# Mutating a minibinder against POP8

The binder covered a patch of POP8, a protein subunit of ribonucleases P and MRP from Saccharomycetaceae. The patch was mostly helical, with exposed hydrophobic side chains beside glycines and acidic residues. All structures and binding effects described here came from computation, not from measurement.

Target sequence: MGKKTFREWQYFKLSITSFDQDVDDAHAIDQMTWRQWLNNALKRSYGIFGEGVEYSFLHVDDKLAYIRVNHADKDTFSSSISTYISTDELVGSPLTVSILQESSSLRLLEVTDDDRLWLKKVMEEEEQDCKCI

Starting binder, 92 residues: GKKLKEVFEELDEFMKENGFSYEESDAVLRAFELFVRYLKRKGIKGMSPEEIEELFEEMEKSFDKFVEHSGLVNYSKLLNAFKFGFALLIAQ

Structure prediction before any mutation:
């Protein structure tokens, strides 16, 4: 009874917005704010098991985040996001996150031409991680 | 490493020997994997008996939330299997 030797991933394209237009217009959302939001959402929905969900930022730009999560955890991750609104403690106003796209294939994510460089780097890194050596 | 893989295998075998369905076993193993990741992220090592008790209390509370989303109903059975895995883990 052996475990699989490669990881299956799920990819998420997320957008984040504030209900306060002035806050929404003022700043891009940095990766630390994204991480705090996501961690709070997971903990609210699933407690310490939610806090155990591993996810990685592939890219963060303005109000967008591209995230990779273990495929087995995809439903835990997505339901946590879909049911959570932060309070005003992160940016002075509540934040909500929308799932713009979810895919088991990184190549199917809809990205701009400017995004192609970071996407190529991630694909190369994932290919390297999948090799036996 | 090697010892963690053995804990997962022993937990899986325990559940097979005790008549767990595939869905039940999958839910417990997924919960256990997330719990192990939580411990690694928090850097929890060498816990005192009091810290272990607090961890058990938080785990039981969170386990209810996690299993509720799966739609499974035999809660005590699933929790007992999870506790078996936890005992194997802390014995390492």
């Amino acid at each position: 009874m052996g475990k699989k030797t490669f990881r299956e991933w799920q990819y998420f394209k997320l957008s984040i917005t504030s209900f306060d237009q002035d806050v929404d217009d003022a700043h891009a959302i940095d990766q630390m704010t994204w991480r705090q939001w996501l961690n709070n959402a997971l903990k609210r929905s699933y407690g310490i098991f939610g806090e155990g969900v591993e996810y990685s930022f592939l890219h963060v730009d303005d109000k967008l985040a591209y995230i990779r999560v273990n495929h087995a955890d995809k439903d835990t991750f997505s339901s946590s996001i879909s049911t959570y609104i932060s309070t005003d403690e992160l940016v002075g106003s509540p934040l909500t996150v929308s799932i713009l796209q979810e895919s088991s294939s990184l190549r199917l994510l809809e990205v701009t031409d400017d995004d192609r460089l970071w996407l190529k780097k991630v694909m190369e890194e994932e290919e390297q991680d999948c090799k036996c050596i | 490493g090697k010892k963690l893989k053995e804990v997962f295998e022993e937990l899986d075998e325990f559940m097979k020997e005790n008549g767990f369905s595939y869905e039940e076993s999958d839910a417990v193993l997924r919960a256990f994997e997330l719990f192990v990741r939580y411990l690694k992220r928090k850097g929890i090592k060498g816990m005192s008996p009091e810290e272990i008790e607090e961890l058990f209390e938080e785990m039981e509370k969170s386990f209810d939330k996690f299993v509720e989303h799966s739609g499974l109903v035999n809660y005590s059975k699933l929790l007992n299997a999870f506790k078996f895995g936890f005992a194997l883990l802390i014995a390492q």

At the start, the binder's A31, L34, F35, S62, F63, F66 and F82, from helices 2 to 4, surrounded target F49. Binder F35, Y38, E58 and M59 lay against target I48, while binder R37 and K42 formed salt bridges to the acidic residues nearby. All mutations were in the binder, and each step was built on and compared with the best design so far.

## Step 1: S48T, K61R, S62D

The S48T, K61R, S62D variant was built from the starting design and was predicted to be the stronger binder. Binder positions 48, in a loop, and 61, in helix 3, made no lasting contact either way. D62, also in helix 3, kept serine's hydrogen bond to the target I48 backbone and its contacts with target G47 and F49, and added packing against I48. A carboxylate accepts hydrogen bonds well from backbone amides, which may have helped, though it was not tested alone. Binder K42 lost its salt bridge to target E51. All three mutations were kept.

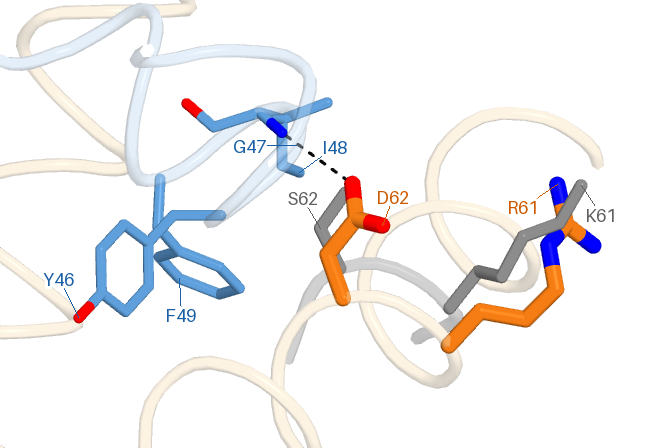
S62D and K61R near target Y46 to F49, with old side chains gray, new ones orange and target residues blue. Here and below, any dashes link polar atoms that lie close in one sampled model; the text counts only contacts that most of the models share.

## Step 2: L55Y, M59E, F63W

Next came L55Y, M59E and F63W, which together greatly worsened predicted binding and left no reliable model of the complex. Within helix 3, L55 had been clear of the target, M59 had rested against target I48 and F49, and F63 against F49. A charge or a larger ring may have fitted poorly beside these hydrophobic residues. The variant was dropped.

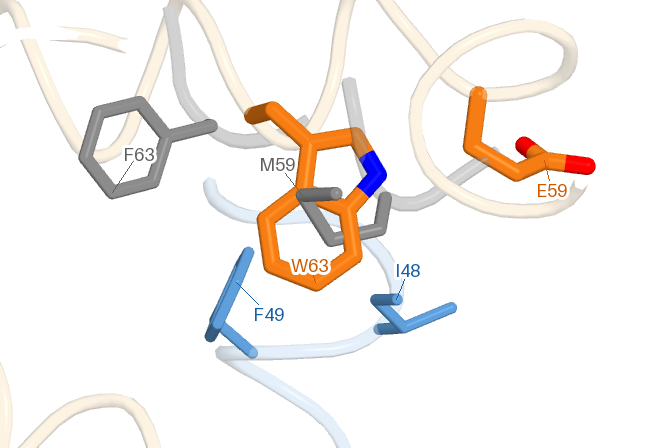
F63W and M59E with target I48 and F49.

## Step 3: L29R, K65A

Within the binder, L29R and K65A left computed affinity about the same. Position 29 in helix 2 stayed off the target. K65 in helix 3 had only grazed target R44, S45 and Y46, and alanine still brushed S45 and Y46, so little seemed to be lost. Neither was kept.

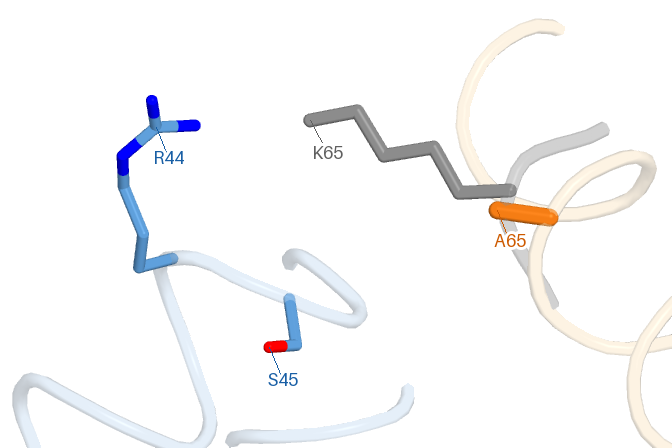
K65A beside target R44 and S45.

## Step 4: A31L, E58V, F82Y

For A31L, E58V and F82Y, the prediction was much weaker binding, with no dependable placement on the target. A31 in helix 2 and F82 in helix 4 had both touched target F49, so extra bulk or a hydroxyl may have crowded its pocket. E58 in helix 3 had lain against target I48, close to the like charge of target E51. Any benefit from removing that charge was not apparent, and all three were discarded.

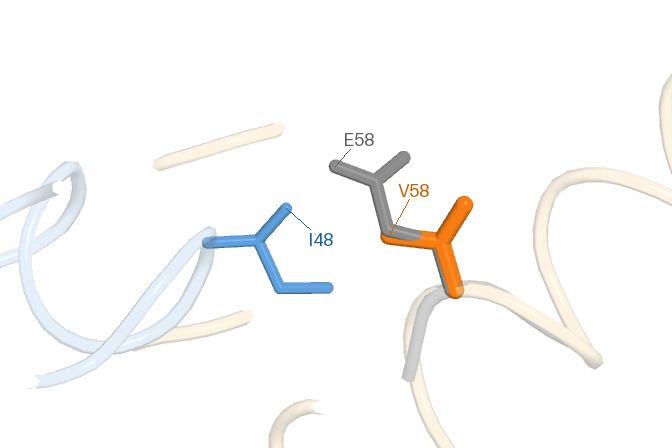
E58V beside target I48.

## Step 5: L34Q, K65A

The L34Q, K65A variant was modelled as a far weaker binder. In helix 2, L34 had contacted target F49, G52 and V53. Glutamine gave up V53 but hydrogen-bonded to target D73, and binder R37 gained a bond to the target G52 backbone. A65 only brushed target S45, and binder F66 lost contact with target F49. These shifts did not readily explain so large a drop, and the pair was set aside.

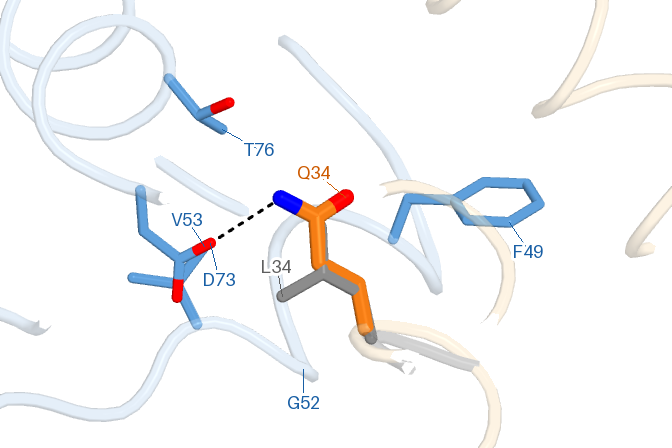
L34Q among target F49, G52, V53, D73 and T76.

## Step 6: L34Q, F66V

L34Q with F66V improved predicted binding. Q34 again lay against target F49 and G52, now hydrogen-bonding to target T76 as well as D73, and binder R37 again reached the G52 backbone. In helix 3, V66 kept phenylalanine's contact with target F49 but released target Y46, which binder K65 took up. Binder M59 eased away from F49.

Glutamine plausibly suited this boundary between hydrophobic and polar surface, but the contrast with step 5 showed that its partners mattered. Both mutations were carried forward.

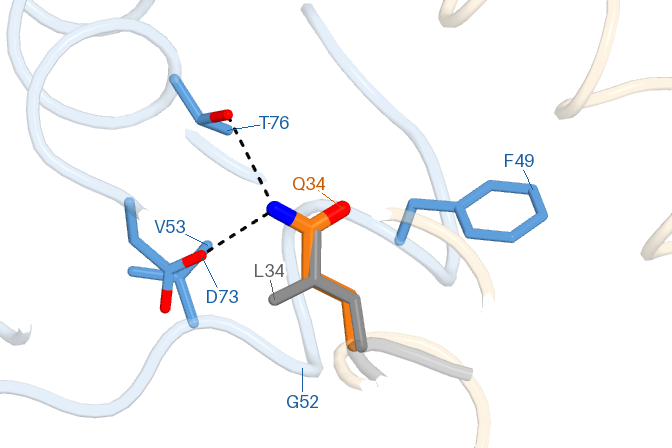
L34Q with target F49, G52, V53, D73 and T76.

## Step 7: R37D, Y38I, D62S

Together, R37D, Y38I and D62S sharply decreased predicted affinity, and the binding mode became uncertain. R37 in helix 2 had lain along target G52 and E54, bonded to the G52 backbone and formed a salt bridge with target D73. Aspartate would put a negative charge beside these acids. Neighbouring Y38 had covered target I48 and E51, while D62S reversed an earlier mutation. Any of these could have contributed, and none was kept.

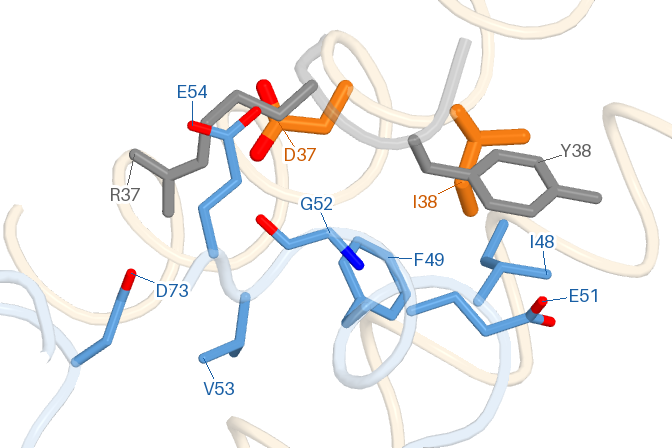
R37D and Y38I, overlaid on the earlier design's pose, near target I48, E51, E54 and D73.

## Step 8: R37K, R41N, D62T

With R37K, R41N and D62T, computed binding fell steeply and no trustworthy complex emerged. Lysine preserved the charge at 37 but not arginine's broad hydrogen-bonding group. Asparagine was probably too short to replace the bond from R41, in helix 2, to the target E51 backbone. Threonine also removed the carboxylate facing target I48, so the cause was not isolated. The variant was dropped.

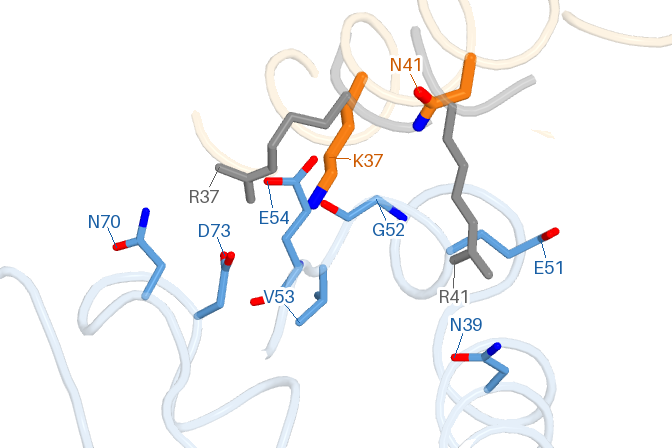
R37K and R41N, overlaid on the earlier design's pose, near target E51, G52, E54 and D73.

## Step 9: K42M, D62N

The K42M, D62N variant was expected to be the weaker binder. K42 in helix 2 had regained its salt bridge to target E51, whereas methionine made no lasting contact. N62 retained aspartate's contacts, including the bond to the target I48 backbone. Binder M59 returned to target F49, and binder K65 bonded to the target R44 backbone. Losing either charge may have outweighed those additions. Neither mutation was kept.

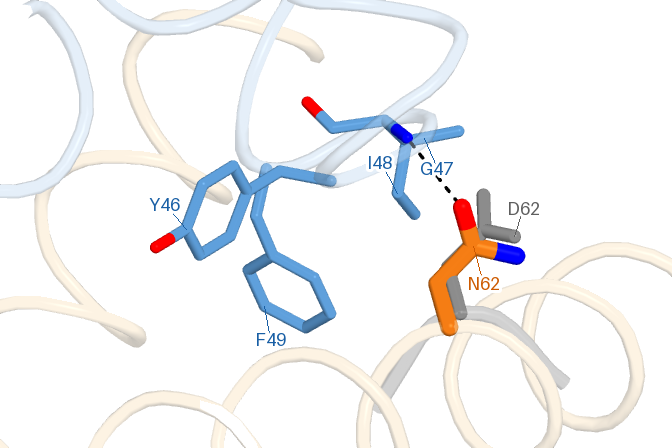
D62N beside target Y46 to F49.

## Step 10: R30H, F35A

R30H and F35A, both in helix 2, left predicted binding roughly unchanged. R30 had skimmed target A72, whereas histidine settled against it and hydrogen-bonded to its backbone and to target D73. A35 still touched target F49 but lost target I48, and binder D62 also lost its packing there. A gain and a loss may have cancelled. The pair was not kept.

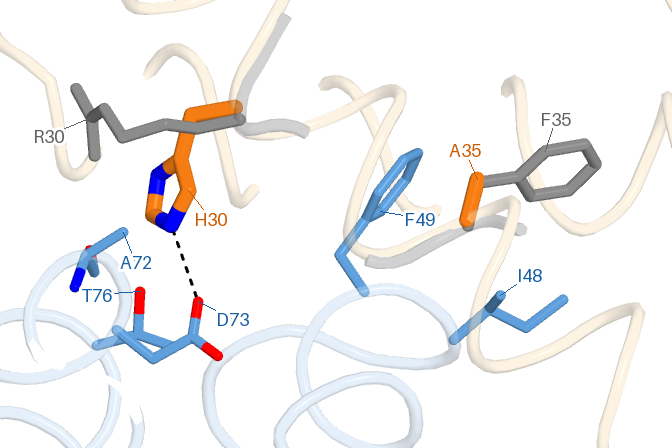
R30H and F35A with target I48, F49, A72, D73 and T76.

## Step 11: Y22E, R30I

The Y22E and R30I mutations increased modelled affinity. Position 22 in helix 2 stayed clear of the target, and I30 made only glancing contact with target A72 and D73. The contacts did not explain the gain, which could have come from either mutation. Both entered the best design so far.

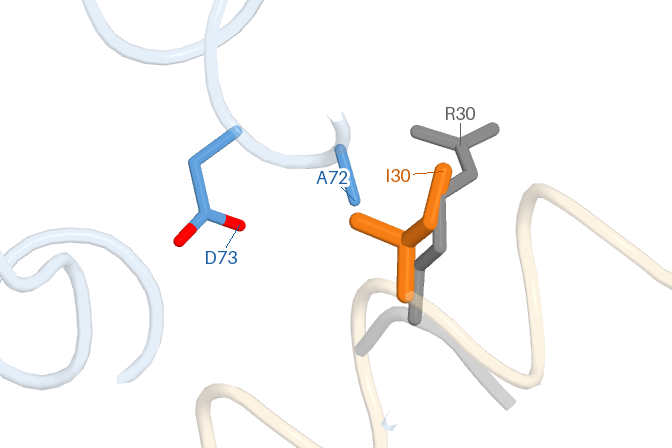
R30I near target A72 and D73.

## Step 12: K16M, D62L

For K16M and D62L, predicted binding was far worse, and the binder could not be placed reliably. K16 in helix 1 had been away from the interface. Leucine could not reproduce a side-chain hydrogen bond to the target I48 backbone, making position 62 the likelier cause. Both were discarded.

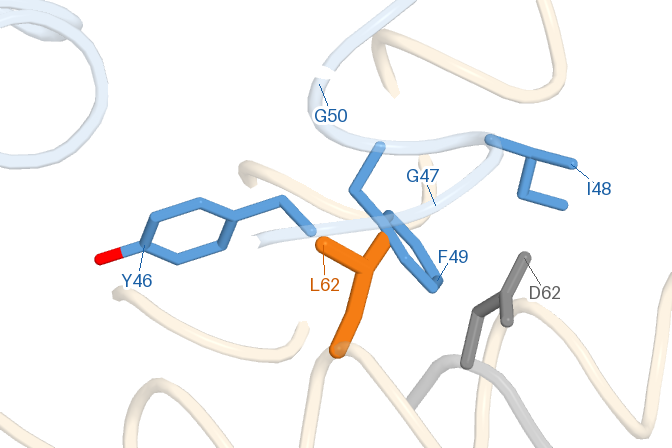
D62L, overlaid on the earlier design's pose, beside target Y46 to G50.

## Step 13: K5R, K40R

The K5R, K40R variant was predicted to be neither stronger nor weaker. Both swaps, in helices 1 and 2 respectively, preserved charge at positions off the interface. Binder K65 lost contact with target S45 at no evident cost. Neither was kept.

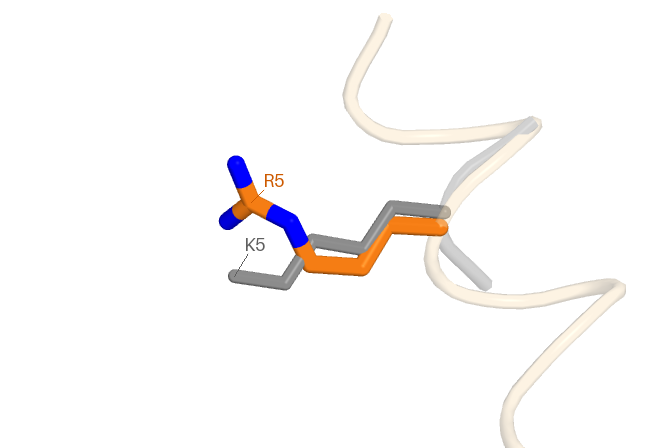
K5R, with no target residue close enough to be drawn.

## Step 14: I30Q, F35L

I30Q with F35L worsened computed binding. Q30 replaced a light touch with hydrogen bonds to target T76 and the target A72 backbone. L35 held target F49 but lost target I48, and binder Q34 lost a contact it had recovered with target V53. As in step 10, new bonds at 30 alongside a smaller residue at 35 brought no net gain, perhaps because I48 was less well covered. The pair was dropped.

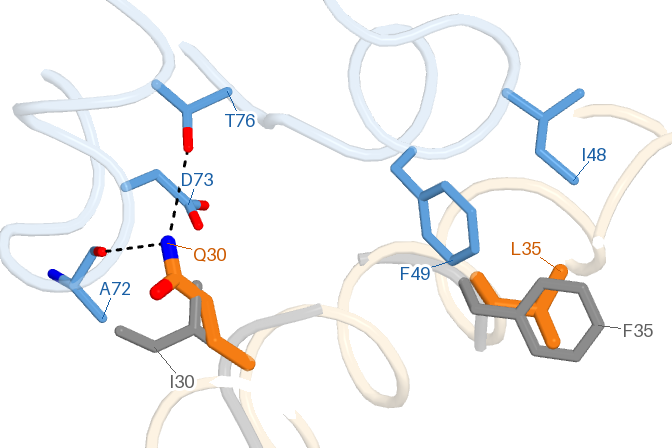
I30Q and F35L with target I48, F49, A72, D73 and T76.

## Step 15: E33K, M59K, D62K

Together, E33K, M59K and D62K greatly decreased predicted affinity, leaving the complex in doubt. E33 in helix 2 had grazed target M1, and binder M59 had lightly met target I48 and F49. Lysine at 59 would bring charge to that hydrophobic surface, and at 62 it could not accept a backbone hydrogen bond. None was kept.

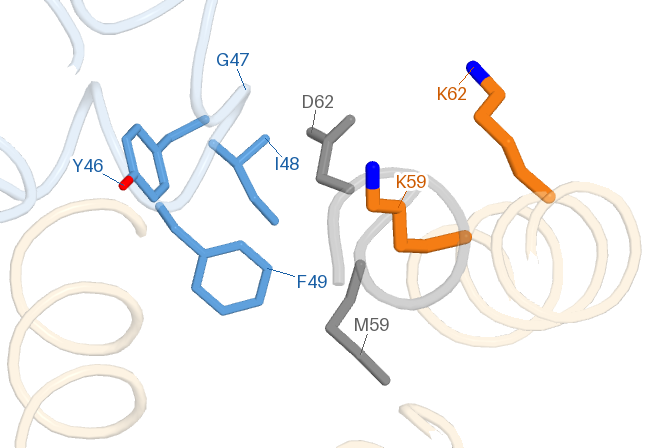
D62K and M59K, overlaid on the earlier design's pose, beside target Y46 to F49.

## Step 16: K5R, E58A

With K5R and E58A, predicted binding held. Position 5 remained off the interface, and alanine touched target I48 as glutamate had. The carboxylate at 58 therefore seemed dispensable. Neither mutation was carried forward.

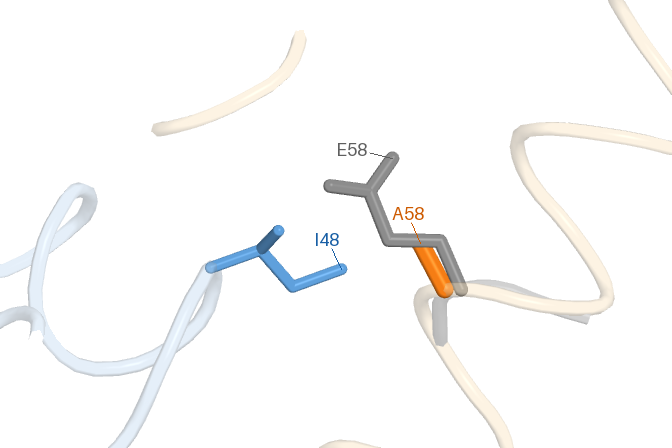
E58A beside target I48.

## Step 17: K16Y, I30F

The K16Y, I30F variant was modelled as a much weaker binder, without a credible position on the target. K16 had made no lasting contact, while I30 had only skimmed target A72 and D73. A phenyl ring may have been too bulky there, although both variants that replaced K16 fared badly, so an indirect effect remained possible. Both mutations were dropped.

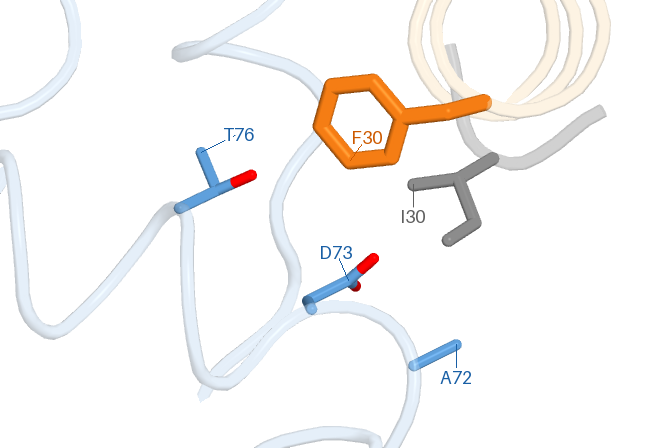
I30F near target A72, D73 and T76.

## The final design and what POP8 wanted

The best design came from step 11 and carried Y22E, R30I, L34Q, S48T, K61R, S62D and F66V. It was predicted to bind far better than the start, with a confidently modelled interface.

Final sequence: GKKLKEVFEELDEFMKENGFSEEESDAVLIAFEQFVRYLKRKGIKGMTPEEIEELFEEMERDFDKVVEHSGLVNYSKLLNAFKFGFALLIAQ

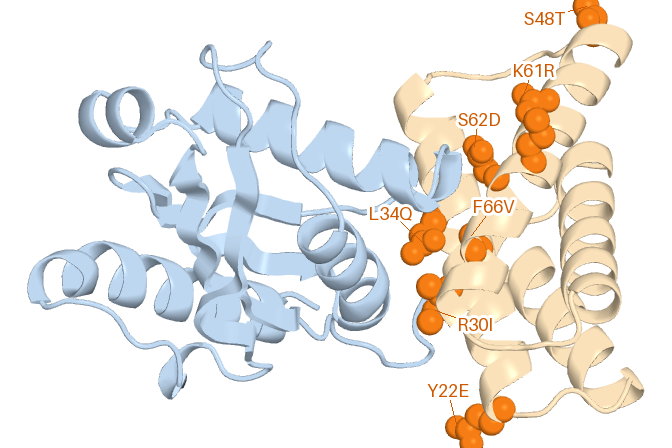
The final complex, with the target pale blue, the binder pale orange and side chains that differ from the start as orange spheres.

The predictions favored a largely hydrophobic pocket for target F49, lined by binder A31, F35, F63, V66 and F82, with F35 and Y38 covering target I48. Binder K65 and H69 rested against target S45 and Y46. At binder position 62 they favored a short hydrogen-bond acceptor facing the target I48 backbone, with aspartate in the best designs.

Along the acidic edge, they favored arginine at binder 37 and 41, reaching target D73 and the G52 and E51 backbone. Glutamine at 34 reached target D73 and T76, but was favored only in the variant that also had V66 and retained K65. Isoleucine was the residue retained at 30, where extra hydrogen bonds did not guarantee a gain.

Because mutations came in groups, the warnings were inferences. The predictions argued against enlarging binder 31, 63 or 82, charging 59, replacing the arginines at 37 and 41, placing phenylalanine at 30, or putting leucine or lysine at 62.